The target was an ArsR family transcriptional regulator from Streptomycetaceae. Its site was a largely helical surface, and the binder was a nanobody (VHH) of 123 residues.

Target sequence: MSQEVLERLREASVPVFGNRYRAELMLALASADGRGVCLGDLAVARQVQASVYHAPMRALVEAGLARKLPRTVGERRRWYRRSDDDALWQCLADLLSRLAQAPVPMRVG

Starting nanobody: EVQLVESGGGLVQPGGSLRLSCAASGFFLRLHSMSWVRQAPGKGLEWVATIEPFSGDTDYVDSVQGRFTISRDNAKKSLYLQMNSLRAEDTAVYYCARHKGDLFGPPGGIDKRGQGTLVTVSS

Co-folded model of the target and the binder:
Amino acid sequence: MSQEVLERLREASVPVFGNRYRAELMLALASADGRGVCLGDLAVARQVQASVYHAPMRALVEAGLARKLPRTVGERRRWYRRSDDDALWQCLADLLSRLAQAPVPMRVG
Amino acid sequence: EVQLVESGGGLVQPGGSLRLSCAASGFFLRLHSMSWVRQAPGKGLEWVATIEPFSGDTDYVDSVQGRFTISRDNAKKSLYLQMNSLRAEDTAVYYCARHKGDLFGPPGGIDKRGQGTLVTVSS
């Protein structure tokens, strides 16, 4: 059920954002609290290799929509947070939620 | 800071209706599984209703099915519980709660809860 929504989002993410994984990555940033998003943990939850998130996260950081958090001593994992522009992120969260709810085209075989 | 604040509780006669509200701040309400839970005097916490992100699918404990409706309004950053056909057994403190867990997985345990609003159903 939720995996069906995730796959529909991935399909929409290509034409809308140019990357199969960008929409779900932005949703993860939007839903994250304090610590933000760890790409490795996200990849495990989404059953993909973490490498699929590297380019789209780098693009979000370059665009100023996300930032890489400083590493604490002993922490090997890389953490990212959404930017502090709450109004922008409210718009993005609404857009991404609507894309996740978009009807899937009927296929006739 | 994540905060949930319930309101709308009060005294109502059996058969009456109330609408509970929960103001959410510090997170995007639409992206989380949300529940109402309640605690009757001298009892433990009981799950009442859940609404899921995206689909908006809802689920209810059997004792309230058909009488209560959970809903959300993202523009107002609010979660609601419409309670109809109230009974004395619905008397409780009602809490708005957020679930942890992955957006696309099943809801996890409650990671945030408000302070509650008292509903008393009495003649």
């Amino acid at each position: 059920m939720s995996q069906e929504v995730l796959e529909r989002l991935r399909e929409a993410s290509v034409p809308v954002f140019g990357n199969r994984y960008r929409a779900e990555l932005m949703l993860a940033l939007a839903s994250a609290d304090g610590r933000g998003v760890c790409l490795g943990d996200l990849a495990v939850a989404r059953q993909v290799q973490a490498s699929v998130y590297h380019a789209p996260m780098r693009a979000l950081v370059e665009a100023g929509l996300a930032r890489k958090l400083p590493r604490t001593v002993g922490e090997r994992r890389r953490w990212y947070r959404r930017s502090d522009d709450d109004a922008l992120w409210q718009c993005l969260a609404d857009l991404l939620s609507r894309l996740a709810q978009a009807p899937v085209p009927m296929r006739v075989g | 800071e994540v905060q949930l604040v319930e309101s709308g509780g009060g005294l109502v006669q059996p058969g009456g209706s109330l609408r509970l509200s929960c103001a959410a701040s510090g997170f995007f309400l639409r992206l989380h599984s949300m529940s109402w839970v309640r605690q009757a005097p001298g009892k433990g916490l009981e799950w009442v209703a859940t609404i899921e992100p995206f689909s908006g699918d809802t689920d209810y404990v059997d004792s309230v099915q058909g009488r209560f409706t959970i809903s959300r309004d993202n523009a107002k950053k609010s979660l609601y519980l419409q309670m109809n056909s109230l009974r004395a057994e619905d008397t409780a403190v009602y809490y708005c709660a957020r679930h942890k867990g992955d957006l696309f997985g099943p809801p996890g345990g409650i990671d945030k809860r408000g302070q509650g609003t008292l509903v008393t159903v009495s003649s």

The site combined nonpolar target residues, including L27, A30, W89, A93 and A100, with polar and charged ones such as D33, R46, D86, Q90, D94 and S97. Numbering is sequential along each chain and follows no antibody scheme. All structures and changes in binding came from computation, and none was measured.

## Step 1: positions 32, 54 and 98

According to the structural model, H32->Y, F54->N and R98->L together greatly decreased binding relative to the starting design. Binder H32 had rested against target S31, F54 had covered target L27, S97 and A100, and binder R98 had formed a salt bridge with target D33. The variant could not be placed reliably, so the cost of losing a ring and a charge pair was only an inference.

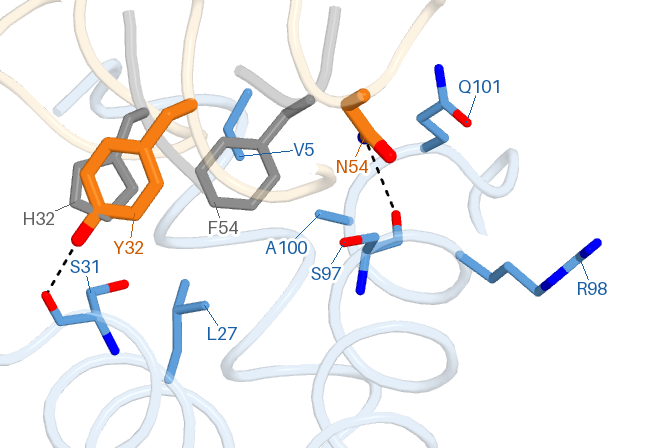
F54->N and H32->Y near target L27, S31, S97 and A100, with old side chains gray, new ones orange and target residues blue. Dashes in these pictures mark polar contacts in a single prediction; the text follows the consensus of the predictions, so the two can differ.

## Step 2: positions 28, 54 and 104

The F28->Y, F54->I and F104->R variant was predicted to bind far worse than the starting design. All three phenylalanines had met the target, with F28 against target A30, R82, W89, Q90 and A93, and F104 against a patch including target V5, L6, L9 and L27. No dependable pose emerged, although a charge would plausibly suit that greasy patch poorly.

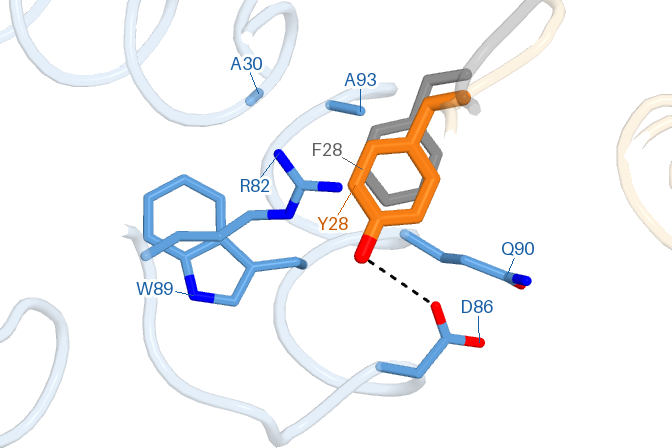
F28->Y among target A30, R82, D86, W89, Q90 and A93.

## Step 3: positions 30, 32 and 53

The combination of R30->N, H32->F and P53->K was computed to be favorable, and it became the running best. Binder R30 had leaned on target S97, whereas the shorter, neutral N30 hydrogen-bonded to target D94. F32 kept the contact with target S31, and position 53 had no steady partner before or after.

Binder F28 also reached target D86, and framework K77 formed a salt bridge with it. These gains may have outweighed the loss of the bridge from binder D102 to target R46 and of the contacts of binder L31 and L103 with target S31.

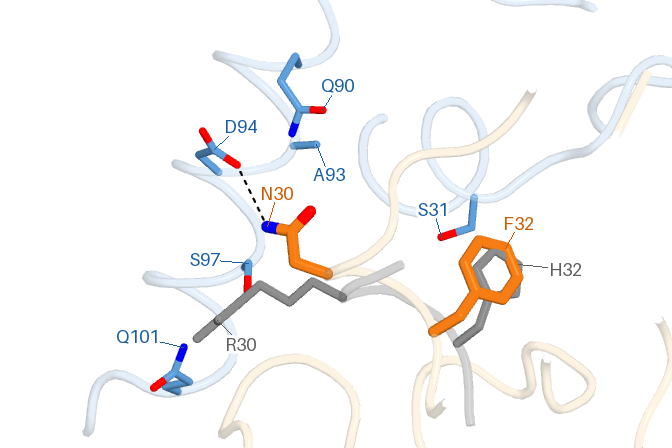
R30->N and H32->F with target S31, Q90, D94 and S97.

## Step 4: positions 31, 54 and 104

For L31->N, F54->V and F104->Y, predicted affinity was sharply down from the running best. Binder L31 had sat against target A30 and A93, small nonpolar residues that offer an amide side chain little. Both phenylalanines had touched target L27. Without a trustworthy pose for the variant, the damage could not be assigned to any one mutation.

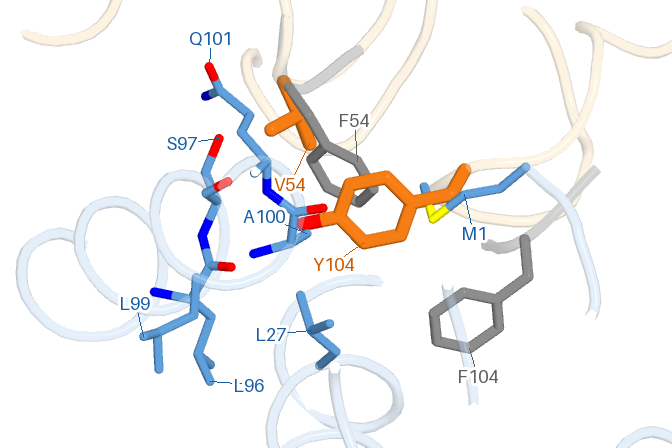
F104->Y and F54->V, with the variant laid onto the earlier design's pose, near target M1, L27, S97 and A100.

## Step 5: positions 31 and 103

Introducing L31->S and L103->I greatly lowered the binder's modelled affinity. The leucines had supplied nonpolar contacts, L31 to target A30 and A93 and L103 to target L27. The new arrangement was uncertain, but a polar residue at 31 had again accompanied a large loss.

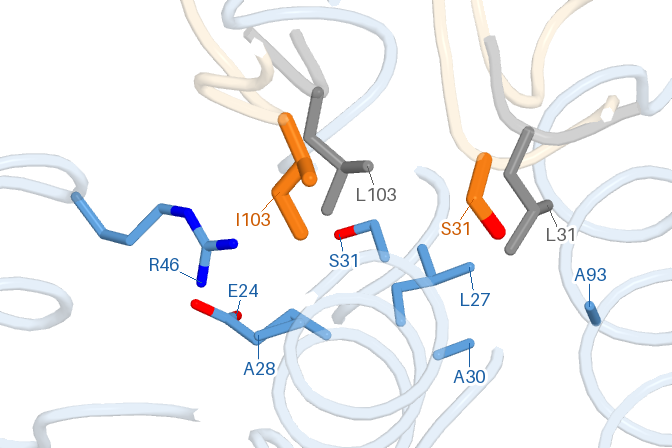
L103->I and L31->S with target L27, A30, S31 and A93.

## Step 6: positions 33 and 103

Bearing S33->D and L103->T, the binder was expected to bind more strongly, and both mutations were carried forward. Binder position 33 made no steady contact in either form, and T103 gave up the leucine's contact with target L27. The contacts did not explain the gain.

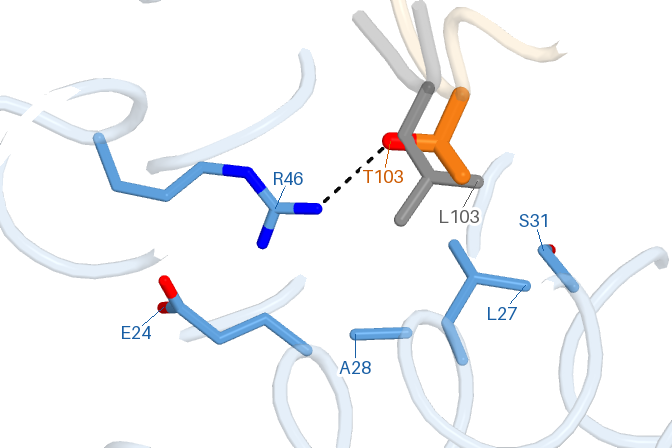
L103->T near target E24, L27, A28, S31 and R46.

## Step 7: positions 27, 32 and 55

In the model, F27->W, F32->N and S55->E greatly decreased binding. W27 only grazed the target, as F27 had, while E55 drew closer to target Q101. N32 lost the ring's contact with target S31, binder F54 lost its backbone hydrogen bond to target Q101, and F28 left target D86. New contacts from binder F104 and G105 apparently did not compensate.

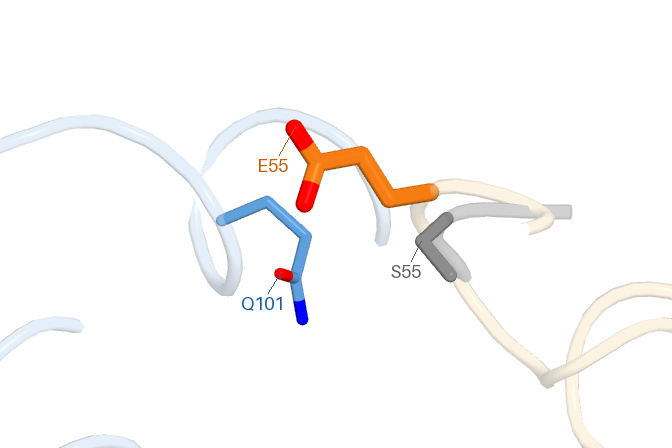
S55->E beside target Q101.

## Step 8: positions 53, 55 and 103

The K53->A, S55->T and T103->P variant bound worse in the prediction. Little changed at 53 or 55, and P103 met target L27 and S31 where threonine had lacked a steady partner. However, binder F54 lost target A100 while picking up M1, and K77 lost a hydrogen bond to target Q90. Those shifts may have cost more than proline added.

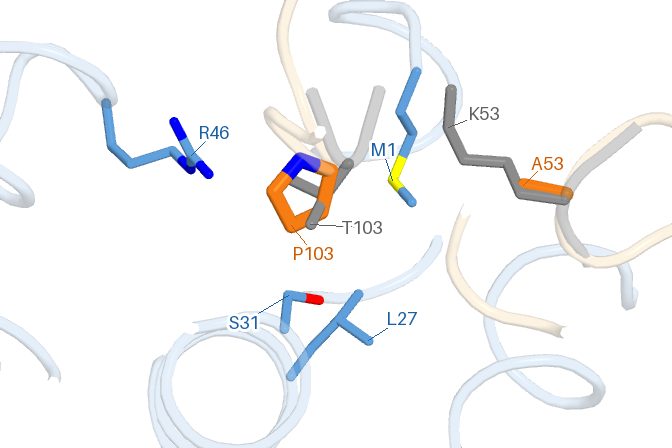
T103->P and K53->A with target M1, L27, S31 and R46.

## Step 9: positions 26, 30 and 54

Together, G26->Y, N30->R and F54->Q were computed to be strongly unfavorable. Position 26 stayed at the fringe. Q54 kept the backbone hydrogen bond to target Q101 but lost the ring's packing against L27, S97 and A100. R30 traded hydrogen bonds with target Q90 and D94 for one with S97, and brought its positive charge near target R98. Binder K77 also let go of target D86 and Q90, so several losses could have contributed.

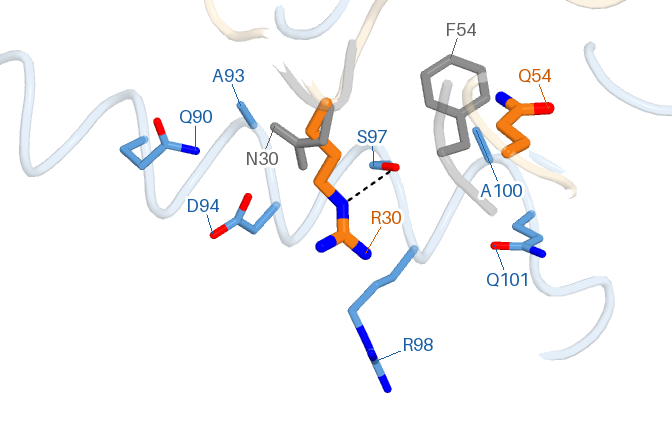
F54->Q and N30->R with target Q90, D94, S97, R98, A100 and Q101.

## Step 10: positions 101, 103 and 107

With G101->S, T103->L and P107->A, predicted affinity went up, giving a new running best. Unlike threonine, the restored L103 lay against target M1 and L27 and made a backbone hydrogen bond to target R46. Binder D102 gained packing and hydrogen bonds with target M1, which F104 no longer touched.

Positions 101 and 107 had no steady contacts before or after, but replacing glycine and proline may have reshaped CDR3. That could explain why leucine belonged to an improvement here, although its removal had belonged to one in step 6.

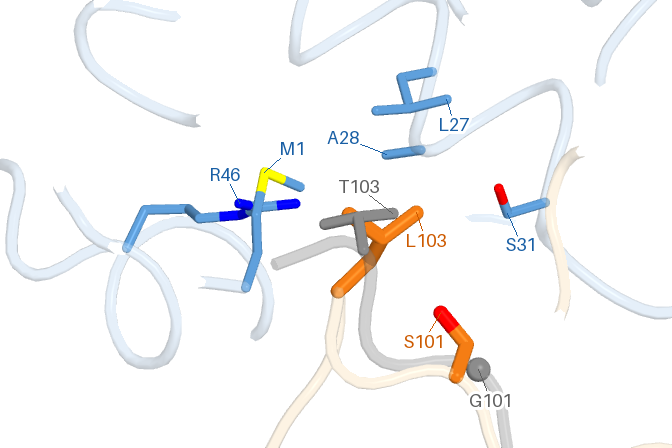
T103->L and G101->S, with the old binder laid onto the new pose, near target M1, L27 and R46.

## Step 11: positions 54 and 98

Introducing F54->L and R98->H lowered the computed affinity by a wide margin. L54 touched target M1 and S97 but lost L27, A100 and the backbone hydrogen bond to Q101. Histidine, shorter than arginine and mostly neutral, did not keep the salt bridge to target D33. Binder D102 also exchanged its hold on target M1 for a salt bridge with R46. Either mutation could have driven the decline.

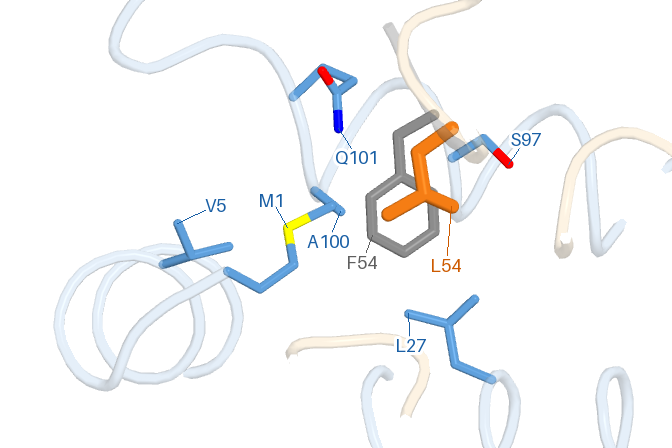
F54->L among target M1, L27, S97, A100 and Q101.

## Step 12: positions 30, 32 and 53

Carrying N30->R, F32->H and K53->R, the binder was predicted to bind much less strongly. N30 had been hydrogen-bonding to target Q90, D94 and S97, and arginine kept only S97. H32 merely brushed target S31, where phenylalanine had packed, and R53 gained only glancing contacts. Binder F28 lost target D86 and K77 lost target Q90, suggesting a disturbance beyond the mutated residues.

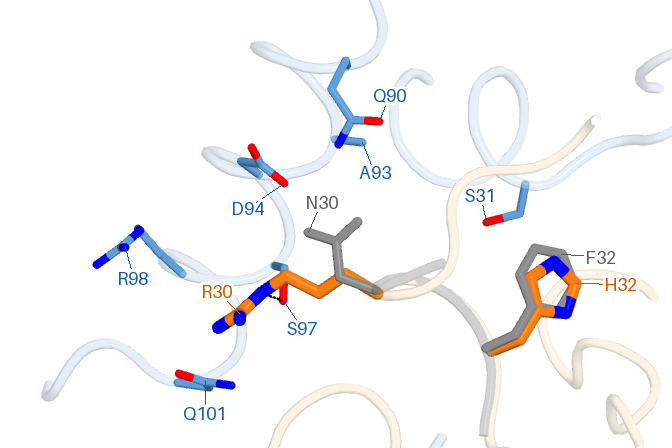
N30->R and F32->H with target S31, Q90, D94 and S97.

## Step 13: positions 28 and 54

According to the model, F28->L and F54->H caused a large decrease in binding. F28 had spanned target A30, R82, D86, W89, Q90 and A93, and F54 had covered target L27, S97 and A100. Leucine may have been too small for the first patch and histidine too polar for the second, but there was no reliable pose to check this against.

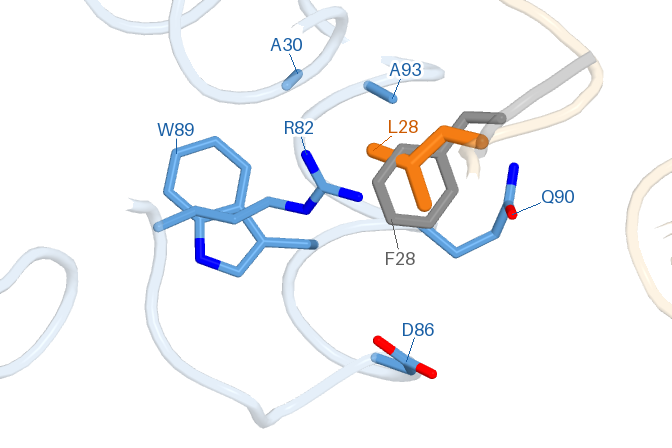
F28->L among target A30, R82, D86, W89, Q90 and A93.

## Step 14: positions 55 and 103

The S55->D and L103->F variant was expected to bind worse. D55 pressed closer to target Q101 than serine had, and F103 added packing with target A28 and R46 to the leucine's contacts. Meanwhile, binder N30 lost its hydrogen bond to target Q90, and D102 lost its backbone pairing with target M1. The extra packing seemed to come at the expense of polar contacts.

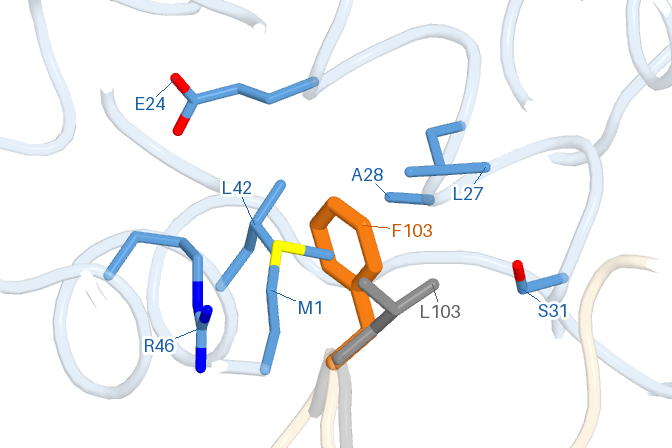
L103->F with target M1, L27, A28 and R46.

## Step 15: positions 30 and 101

Pairing N30->R with S101->G was strongly unfavorable in the prediction. Position 101 remained without a steady partner. Of the asparagine's hydrogen bonds, R30 again retained only the one to target S97, and it sat near the like charge of target R98. Binder F28 and K77 lost target D86, and K77 lost target Q90. The contacts pointed to arginine, though an effect of glycine on CDR3 could not be excluded.

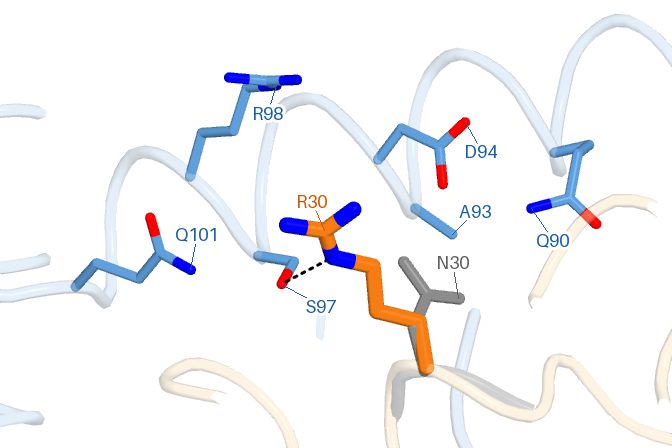
N30->R beside target Q90, D94, S97 and R98.

## Step 16: positions 103 and 104

For L103->W and F104->M, modelled affinity was down. W103 spread onto target L6, L9 and A28 but lacked the leucine's backbone hydrogen bond to target R46. F104, which by now lay against target A28, S31, A32, V37 and L42, gave way to a methionine that only skimmed target G36. Binder D102 also lost its backbone pairing with target M1. The broader reach of tryptophan apparently fell short of repaying these losses.

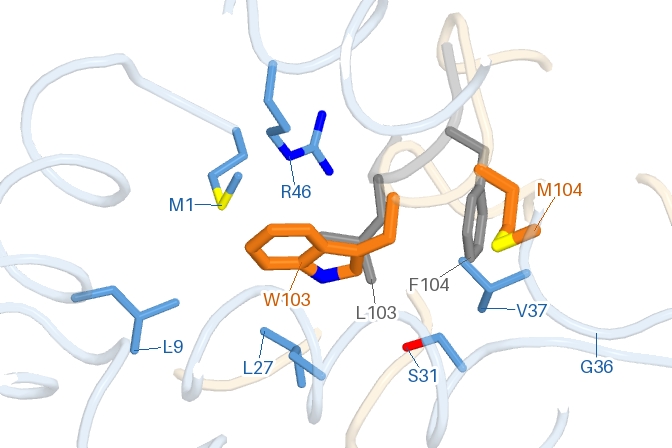
L103->W and F104->M with target M1, L9, L27, G36, V37 and R46.

## Step 17: positions 30, 52 and 57

Introducing N30->R, E52->S and D57->T greatly lowered predicted affinity. Positions 52 and 57 had no steady contact in either form. R30 once more gave up the hydrogen bonds to target Q90 and D94 and approached target R98, while binder F28 lost target D86. This recurrence with different companion mutations strengthened the case against arginine, although it was never tested alone.

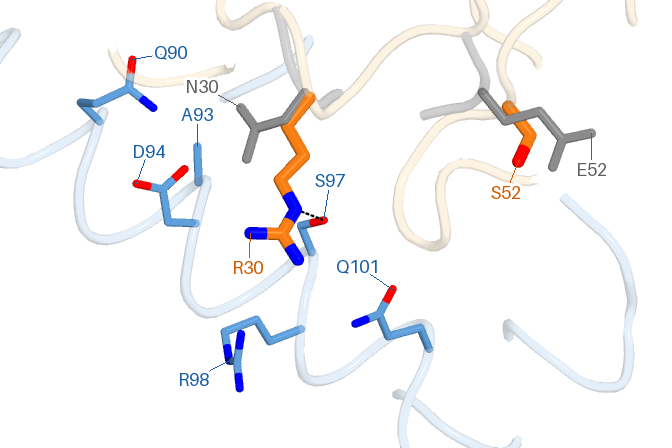
N30->R and E52->S with target Q90, D94, S97 and R98.

## Step 18: positions 54 and 102

Bearing F54->W and D102->Y, the binder was computed to bind far less strongly. W54 kept the phenylalanine's contacts and added others, including target V5 and a hydrogen bond to target S97. Y102 replaced the aspartate's hold on target M1 with a backbone hydrogen bond to target R46. Binder F28 and K77 lost target D86, and K77 lost target Q90, so the larger side chains may have nudged the binder out of position.

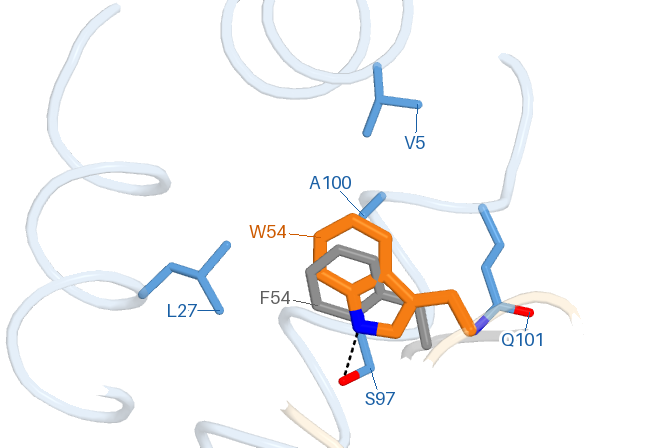
F54->W among target V5, L27, S97, A100 and Q101.

## The resulting design

The overall best was the design from step 10, which had a confidently modelled interface and was predicted to bind far better than the start. It carried R30->N, H32->F, S33->D, P53->K, G101->S and P107->A, with position 103 back at its original leucine.

Final sequence: EVQLVESGGGLVQPGGSLRLSCAASGFFLNLFDMSWVRQAPGKGLEWVATIEKFSGDTDYVDSVQGRFTISRDNAKKSLYLQMNSLRAEDTAVYYCARHKSDLFGPAGGIDKRGQGTLVTVSS

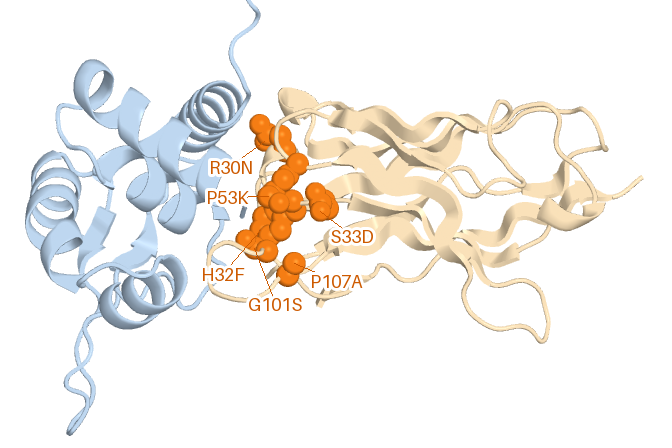
The whole final complex, with the target pale blue, the binder pale orange and side chains that differ from the start as orange spheres.

## What this target wants

The predictions favored nonpolar packing supported by well-placed polar contacts, though every mutation came with others and single-position preferences remained inferences. The packing came from phenylalanine at binder 28 against the target's W89 and A93 patch, leucine at 31 against target L27, A30 and A93, and phenylalanines at 32 against target S31, at 54 across target L27, S97 and A100, and at 104 beside target V37 and L42.

For polar contacts, they favored a short, neutral asparagine at binder 30 for target Q90, D94 and S97, with lysine at 77 and arginine at 98 to pair with target D86 and D33. In the final CDR3, aspartate at 102 held target M1, and leucine at 103 met target M1, L27 and R46, although the preference at 103 seemed to depend on the surrounding sequence.

The predictions argued against arginine at binder 30, polar residues at 31, and replacing binder F28, R98 or F104. Every variant that replaced F54 fared far worse, whatever the new side chain. Added bulk was no dependable help either, since larger rings at 54 or 103 gained local contacts in variants that lost hydrogen bonds elsewhere and were predicted to bind less well.